Antibody variants against a metal-binding protein from Methanomicrobiales

The target is a metal-binding protein from Methanomicrobiales, and the sequence shown may be one domain of it. The site centers on a helix and the loop that follows it, with neighboring helices supplying charged residues and a hydrophobic patch.

Target sequence: MHKEELISLHTMLTNVREYLQEQNPDADFTEYDALEITPSQTHRSKIEHKYAIFVLGNAIAKAMREVDNPSAARMADRMHELAERTLKEIEMEG

The binder is an antibody Fv, which starts as: VH: QITLKESGPTLVKPTQTLTLTCTFSGFSIDTSGFSVSWIRQPPGKALEWLASIFLYFPNKYNPSLKSRLTVTKDTSKNQVVLTMTNMDPVDTATYYCARYAGRGFAYWGQGTLVTVSS VL: DIQMTQSPSSLSTSVGDRVTITCRASQDINKDLAWYQQKPGKAPKLLIYDASKLQSGVASRFSGSGSGTDFTFTISSLQPEDVATYFCQQYYGYPYTFGQGTKLEIK

In silico complex, binder last:
């Protein structure tokens, strides 16, 4: 996936996050926020945006779980797993 | 209630090494949502970002000061430590630890004034 | 490094007046800009993030606007407790950098 496509996805997820947080102010996005990685930081590497996307996707899926369904819980677990693998790649580069 | 508090010497002589500690209450630095920065402010001047430390990411350092700075964490004491070598009178400033929470630096310690003089 | 230039350096005005402070970045920083209030002897207090978003617990008379290189901070109706120094900060890239500040006083 091209970097520009990753940044677009990252941006879309932050818009979803804002919507969900308006509906549920108690939704927890602290792990994502602590990364200091935002979609507007276009100079950040693809792997950094990818990690942020998976951390944010996990938090979004957890927030959606209250509303409805087992699919959100499975998505949260998958996003967490992908984030952990991506973090190991970042640590190897760093 | 999350609080941060800086501690360390208030007077340092030129060429000495400064060690400052940031202690957290109401928040464990052993959590995945952890990041902390050191920021200083010379009297009457602009704030200057020094470094950021993360739970898993490599530390980030201000390039102009990188050779003099080290930031470490001690999760058992819930503390972050700044070490700055070869202090000079121009390094006289109030030193803050501050937490970036996705919305700028929302949490700050009270600051500690460090004076560097003979 | 990204330089942040604030204007004016100081401002004296009356309670109830509209206050405007500007910040210019030396390069495009998108919306990665925060505004802080700092009173003497105190740590900075975050007011505005992402150029225009109000921090929780901050009075609605404070606002921000802009993107790219030019940013504006506004107090719609100055109150006595707003006497402070105000400054911007970019978090688009490391090193994070701050404006030199605008000292706000009441006549």
């Amino acid at each position: 996936m091209h970097k520009e496509e990753l940044i677009s996805l990252h941006t879309m997820l932050t818009n979803v996050r804002e919507y969900l947080q308006e509906q549920n102010p108690d939704a927890d996005f602290t792990e994502y926020d602590a990364l200091e990685i935002t979609p507007s930081q276009t100079h950040r590497s693809k792997i950094e945006h990818k990690y942020a996307i998976f951390v944010l996707g996990n938090a979004i899926a957890k927030a959606m779980r209250e509303v409805d369904n087992p699919s959100a819980a499975r998505m949260a677990d998958r996003m967490h797993e992908l984030a952990e693998r991506t973090l190991k790649e970042i640590e190897m580069e760093g | 209630q999350i609080t941060l508090k800086e501690s360390g010497p208030t007077l340092v002589k030129p060429t000495q090494t400064l060690t400052l500690t940031c202690t957290f209450s109401g928040f464990s630095i052993d959590t995945s949502g952890f990041s902390v920065s050191w920021i200083r402010q010379p009297p009457g001047k602009a704030l200057e970002w020094l470094a950021s430390i993360f739970l898993y990411f490599p530390n980030k350092y201000n390039p102009s000061l990188k050779s003099r700075l080290t930031v470490t964490k001690d999760t058992s004491k819930n503390q972050v430590v700044l070490t700055m070598t070869n202090m000079d009178p121009v390094d006289t400033a109030t030193y803050y630890c501050a937490r970036y929470a996705g919305r700028g630096f929302a949490y700050w310690g009270q600051g500690t004034l460090v004076t560097v003089s003979s | 490094d990204i330089q942040m230039t604030q204007s004016p350096s100081s401002l004296s005005t009356s309670v109830g007046d509209r206050v405007t402070i500007t910040c210019r970045a030396s390069q495009d920083i998108n919306k990665d800009l925060a505004w802080y209030q700092q009173k003497p002897g105190k740590a900075p207090k975050l007011l505005i993030y992402d150029a225009s978003k109000l921090q929780s617990g901050v009075a609605s008379r404070f606002s921000g606007s802009g993107s790219g290189t030019d940013f504006t901070f506004t107090i719609s109706s100055l109150q006595p407790e707003d006497v402070a120094t105000y400054f911007c900060q970019q978090y688009y890239g490391y090193p994070y950098t701050f404006g030199q500040g605008t000292k706000l006083e009441i006549k």

All structures here are modelled, and each effect on binding comes from a calculation on the interface rather than an experiment. Binder residues carry H: for the heavy chain or L: for the light chain, while target residues have no prefix. Numbering is sequential along each chain, not by an antibody scheme. Each candidate is built on, and compared with, the best design so far.

Q: Does L:G93Y make the binder less effective at binding the target?

A: No, it is predicted to be about equally effective. The glycine in CDR-L3 only grazes H43, whereas tyrosine rests against it, and L:D32 gains a hydrogen bond to T38. The added contact brings no clear benefit, so the starting design stays.

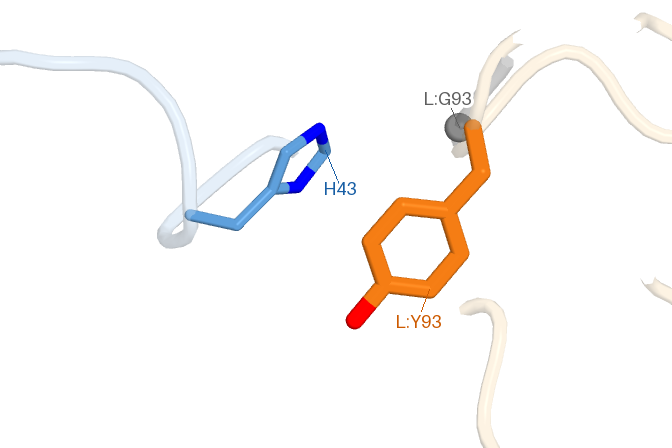
L:G93Y beside target H43, with the old side chain gray, the new one orange and target residues blue. Here and below, any dashes link polar atoms that lie close in one sampled model; some don't hold up in repeat predictions, and the text doesn't count them.

Q: Would dropping H:Y100K from the panel mean missing a better binder?

A: No, drop it; predicted binding declines. This CDR-H3 tyrosine lies against E36. Lysine might seem a natural partner for a glutamate, but the variant cannot be placed reliably. Presumably a flexible charged chain is a poor substitute for the ring's broad surface.

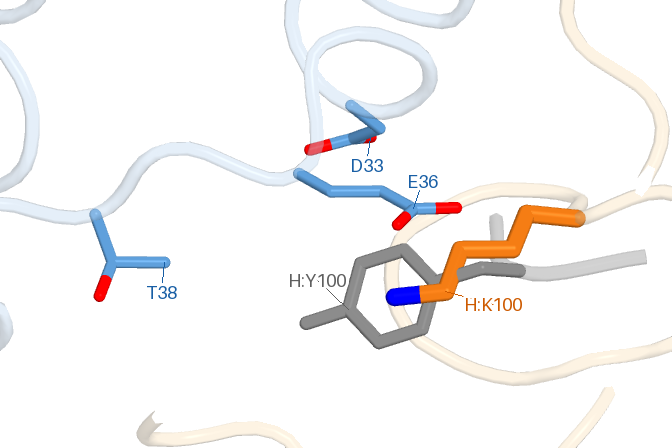
H:Y100K with target D33, E36 and T38.

Q: Does L:Y92T damage binding to the target?

A: It does; modelled binding suffers, and the edit is left behind. The CDR-L3 tyrosine lies along S40, Q41 and H43, hydrogen bonds to T42, and bonds through its backbone to H43. The threonine variant has no dependable pose, but so short a side chain probably cannot span this loop.

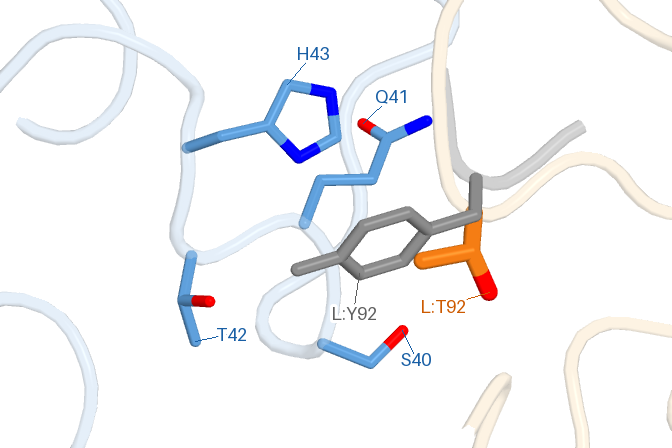
L:Y92T with the target loop from S40 to H43.

Q: Could H:A101K boost affinity for the target?

A: No, it is expected to reduce binding sharply, so alanine stays. This CDR-H3 residue makes only slight contact with D33, and no trustworthy arrangement emerges for lysine. One reading is that there is too little room for a long side chain, even with an opposite charge nearby.

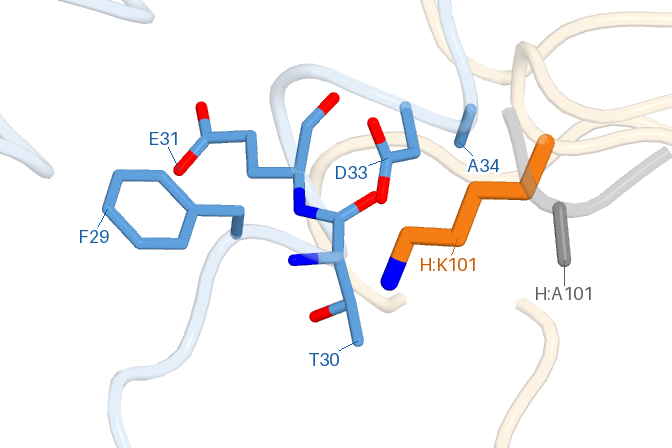
H:A101K laid onto the earlier design's pose, near target T30, E31, D33 and A34.

Q: Does H:F54Q render the binder less effective?

A: No, it is predicted to be more effective. Phenylalanine in CDR-H2 sits against L35 and E36, and glutamine keeps only the E36 contact. Meanwhile H:S35 moves its hydrogen bond from the A34 backbone to E36, H:R103 bonds to Q21 and L:D32 to T38, while L:N30 loses its bond to the S40 backbone. A polar side chain may suit the surroundings of E36 better than a hydrophobic one. The edit is carried forward.

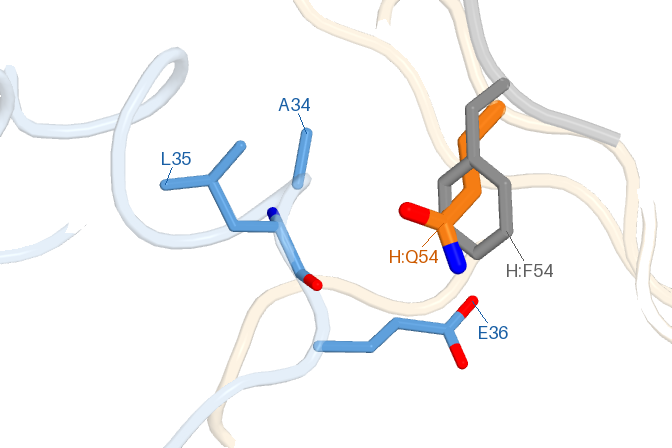
H:F54Q with target A34, L35 and E36.

Q: If I drop the candidate pairing H:L55Q with H:F57L, do I miss a better binder?

A: Yes, keep it; it binds better in the model, and both CDR-H2 edits are carried forward. Neither residue at H:55 holds a lasting contact with the target, and leucine at H:57 meets L35, Y51 and I90 just as phenylalanine does.

The differences lie elsewhere. H:Q54 shifts from E36 to L35 and hydrogen bonds to its backbone, and L:N30 regains its bond to S40. H:R103 loses its bond to Q21 but also moves clear of the like-charged R17. These shifts may explain the gain, though neither edit can be credited alone.

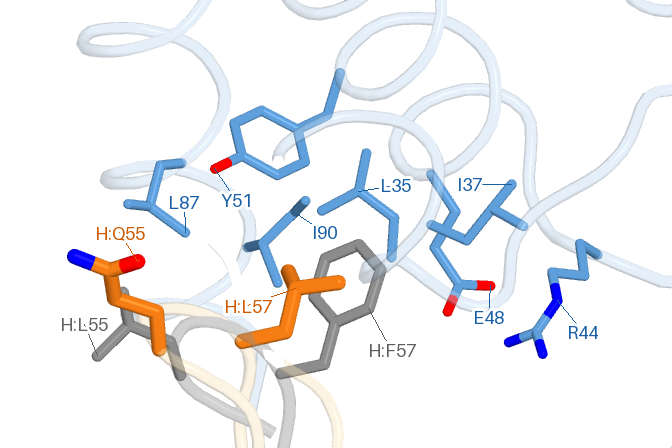
H:F57L and H:L55Q with target residues including L35, Y51 and I90.

Q: Is L:Y92S harmful to binding?

A: It is; computed binding suffers badly, and tyrosine stays. In the best design so far, it covers S40, Q41 and H43 and hydrogen bonds to T42 and H43. Serine offers only a bond from its backbone to Q41, and L:N30 loses its bond to S40. New packing of H:S32 against E31 and L:Y94 against R44 apparently cannot make up for the missing ring.

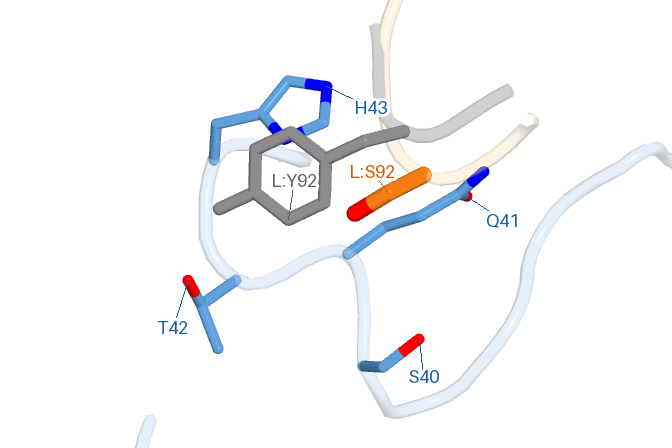
L:Y92S with target S40, Q41, T42 and H43.

Q: Could H:Q54L strengthen the binder's hold on the target?

A: No, it is predicted to weaken it, so glutamine is retained. Leucine touches E36 instead of L35, and its side chain cannot hydrogen bond to the L35 backbone. With both leucine and phenylalanine ranking below glutamine, this position seems to prefer a polar group.

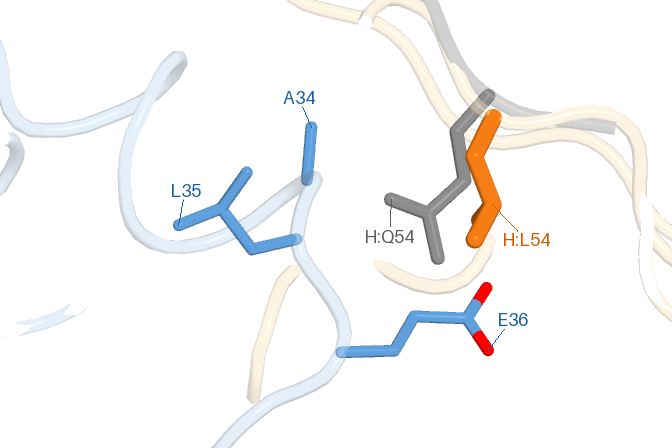
H:Q54L with target A34, L35 and E36.

Q: Do H:G33F and L:Y96I together make the binder less effective?

A: Yes, far less effective by prediction, and neither is kept. The CDR-H1 glycine brushes T30, E31 and A34, while the CDR-L3 tyrosine presses against E36 and hydrogen bonds to it. The variant's placement is too uncertain to read. Phenylalanine may crowd the helix, and isoleucine lacks the bonding hydroxyl, but their effects cannot be separated.

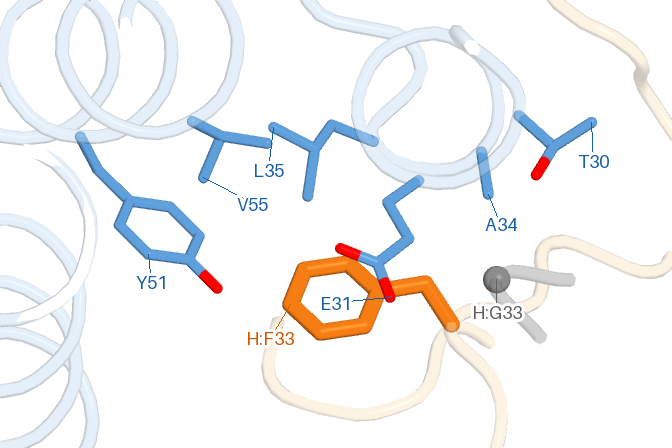
H:G33F with target residues including T30, E31 and A34.

Q: Would leaving out H:S35L cost us a better binder?

A: No, leave it out; predicted binding falls steeply. This CDR-H1 serine nestles against A34 and E36 and hydrogen bonds to E36. Leucine yields no reliable model of the complex. It probably puts too much bulk, and no bonding group, beside the glutamate.

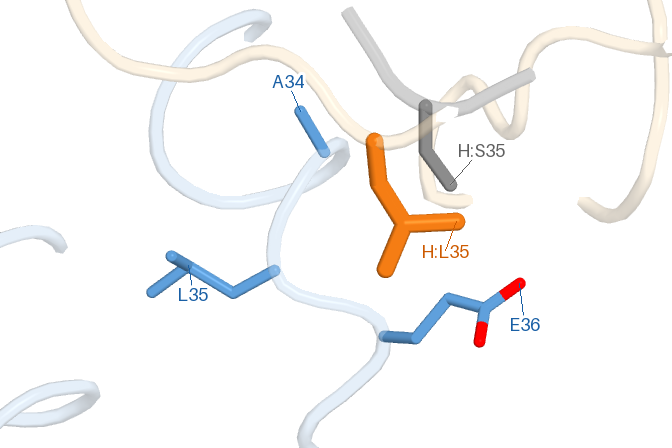
H:S35L with target A34, L35 and E36.

Q: Does L:Y96N impair binding?

A: It does; binding is computed to suffer, so the edit is set aside. Tyrosine both packs and hydrogen bonds with E36, whereas asparagine hardly reaches it. The backbone bond between H:G102 and D33 also disappears. Polarity seems insufficient here without length.

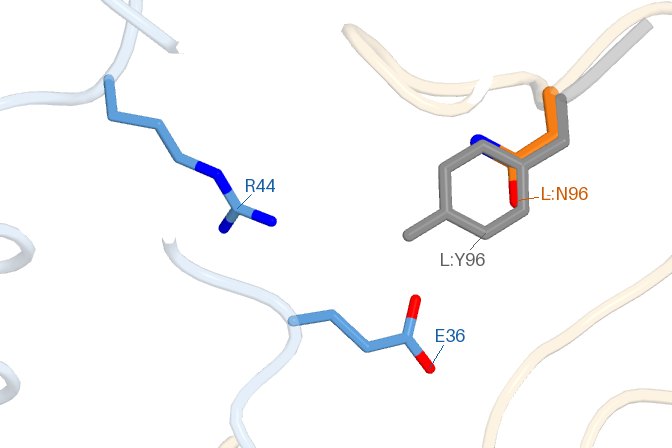
L:Y96N with target E36 and R44.

Q: Could L:Y92T boost affinity now that CDR-H2 has changed?

A: No, it is again expected to reduce binding and is not kept. This time the variant can be placed, and threonine only skims S40 and Q41. The bonds to T42 and H43 are gone, as is the one from L:N30 to S40. This supports the idea that small hydroxyl-bearing residues lack the reach this loop needs.

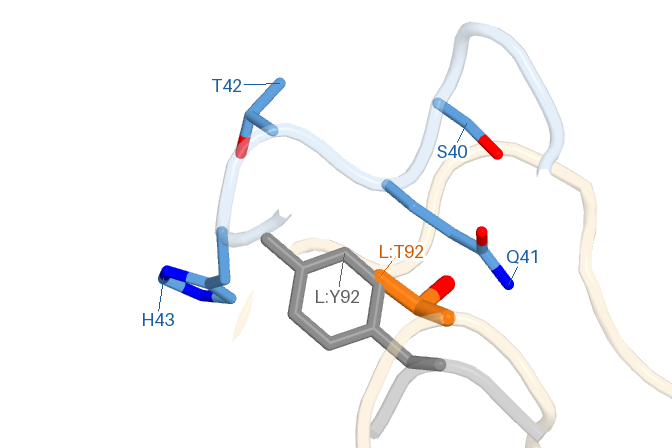
L:Y92T beside target S40, Q41, T42 and H43.

Q: Does H:G102Y leave the binder less effective at binding the target?

A: No, it is modelled as more effective, and the edit is carried forward. Glycine in CDR-H3 offers only a backbone-to-backbone hydrogen bond with D33. Tyrosine trades that for packing against R17, E18 and D33 and a hydrogen bond to E18. Elsewhere, the H:G33 backbone bonds to T30, H:Q54 bonds to the A34 backbone, and H:R103 settles against T38. The ring likely helps by reaching across to a neighboring helix.

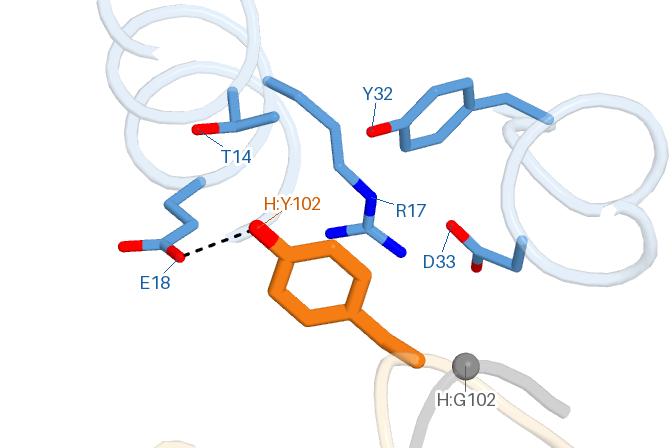
H:G102Y with target residues including R17, E18 and D33.

Q: If H:Y102T comes off the panel, is a better binder lost?

A: No, drop it; modelled binding declines. Threonine loses R17 and E18 and scarcely meets D33. The bonds from H:G33 to T30, H:Q54 to A34 and L:D32 to T38 go too, and H:R103 again sits near the like-charged R17. A hydroxyl on a short side chain appears unable to do tyrosine's job.

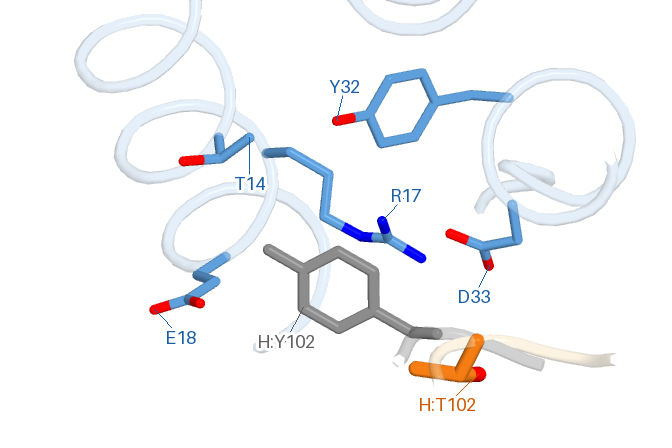
H:Y102T with target T14, R17, E18, Y32 and D33.

Q: Does L:Y91D damage binding to the target?

A: It does; predicted binding suffers greatly, so tyrosine stays. Aspartate keeps this CDR-L3 position's backbone bond to Q41 but loses the packing against T38. H:Y102 gains a backbone bond to D33 while losing its R17 contact and its bond to E18, and H:G33 loses its bond to T30. The ring may therefore help position both chains, and an added negative charge may also be unwelcome at this acidic site.

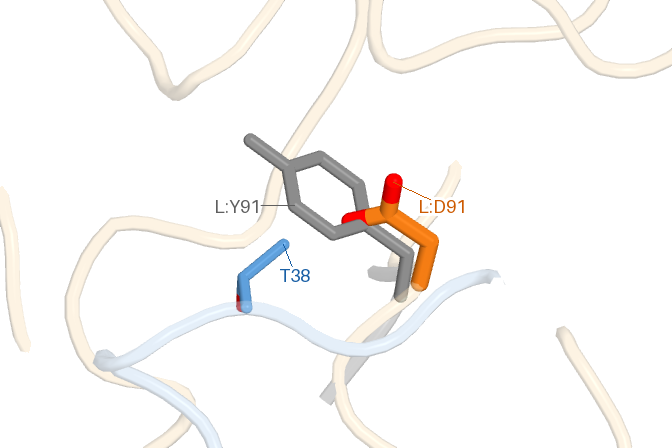
L:Y91D beside target T38.

Q: Could H:Y56R together with L:G93T raise affinity?

A: No, binding is expected to stay about level, and neither edit is adopted. Arginine in CDR-H2 preserves tyrosine's contact with L87 and adds a salt bridge to E84. Threonine packs and hydrogen bonds with H43, which glycine only grazes, but L:Y92 loses a bond to that histidine. The contacts do not fully explain why there is no net gain.

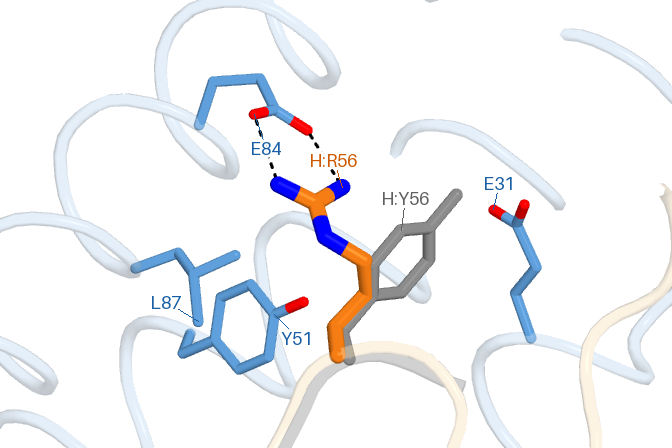
H:Y56R with target E31, Y51, E84 and L87.

Q: Does H:Y102N render the binder less effective?

A: Yes, it is predicted to be less effective, and tyrosine remains. Asparagine gives up R17 and E18 and makes only faint contact with D33. The bonds from H:G33 to T30 and H:Q54 to A34 are lost, although a like-charge pairing of L:D50 with E18 is relieved. As with threonine, the side chain seems too short to bridge the helices.

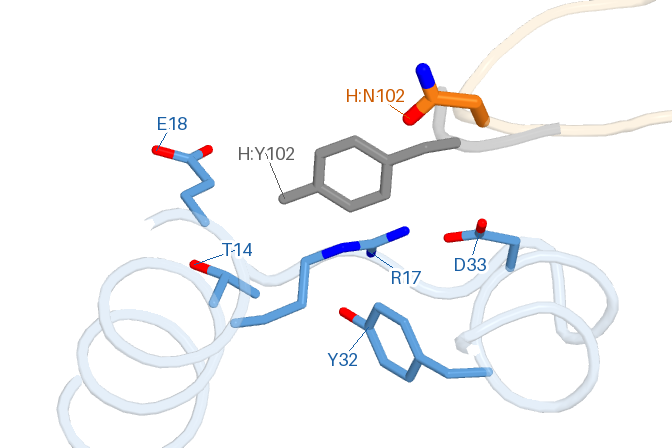
H:Y102N with target residues including R17, E18 and D33.

Q: Would dropping L:Y96R mean missing a better binder?

A: No, its computed binding is about the same, so tyrosine stays. Arginine replaces tyrosine's packing and hydrogen bond at E36 with a salt bridge and a bond to the E36 backbone. However, it approaches the like-charged R44, and the bonds from L:Y94 to E36 and H:G33 to T30 disappear. The gains and losses plausibly cancel.

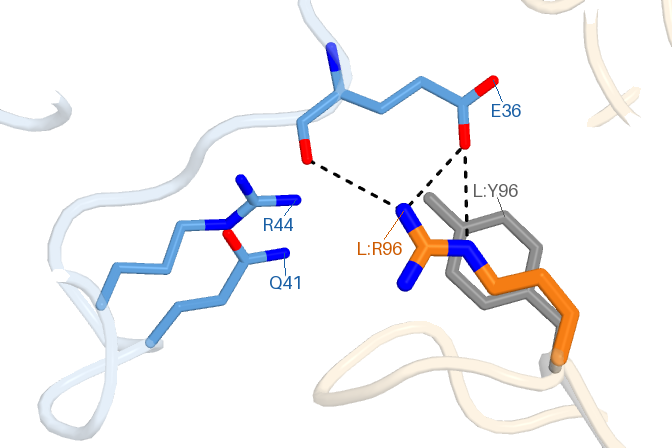
L:Y96R with target E36, Q41 and R44.

The best design overall carries H:F54Q, H:L55Q, H:F57L and H:G102Y, with the light chain unchanged. It is predicted to bind far better than the start, and its interface is modelled with confidence.

Final sequence: VH: QITLKESGPTLVKPTQTLTLTCTFSGFSIDTSGFSVSWIRQPPGKALEWLASIQQYLPNKYNPSLKSRLTVTKDTSKNQVVLTMTNMDPVDTATYYCARYAYRGFAYWGQGTLVTVSS VL: DIQMTQSPSSLSTSVGDRVTITCRASQDINKDLAWYQQKPGKAPKLLIYDASKLQSGVASRFSGSGSGTDFTFTISSLQPEDVATYFCQQYYGYPYTFGQGTKLEIK

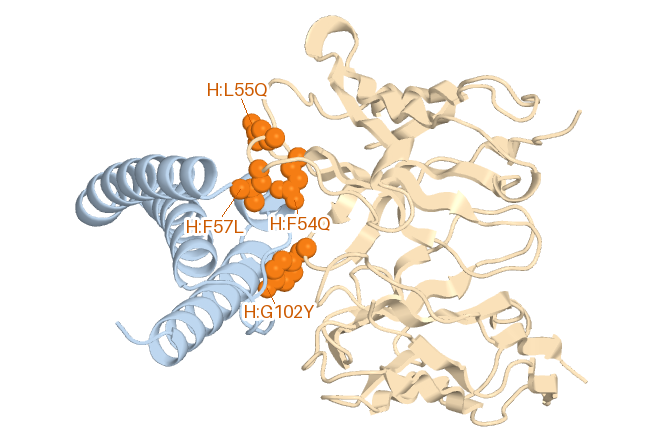
The whole final complex, with the target pale blue, the binder pale orange and the side chains that differ from the start as orange spheres.

The predictions favor a binder that surrounds E36 with well-placed partners: a small hydrogen-bonding residue at H:35, a ring at H:100, and a side chain at L:96 long enough to bond with it, whether tyrosine or arginine. They favor tyrosines at L:91 and L:92 along the loop from T38 to H43, and another at H:102 reaching R17, E18 and D33. At H:54 they prefer glutamine, which can bond to the target's backbone. H:Y56 and H:L57 cover the hydrophobic patch around L35, Y51 and L87, though the leucine is tested only together with H:L55Q.

They disfavor short replacements for the tyrosines at L:91, L:92, L:96 and H:102, lysine at H:100 or H:101, and bulky hydrophobic residues at H:35 or H:54. Although the site is rich in acidic residues, no candidate that adds positive charge improves predicted binding, which suggests that fit and reach matter more here than charge alone.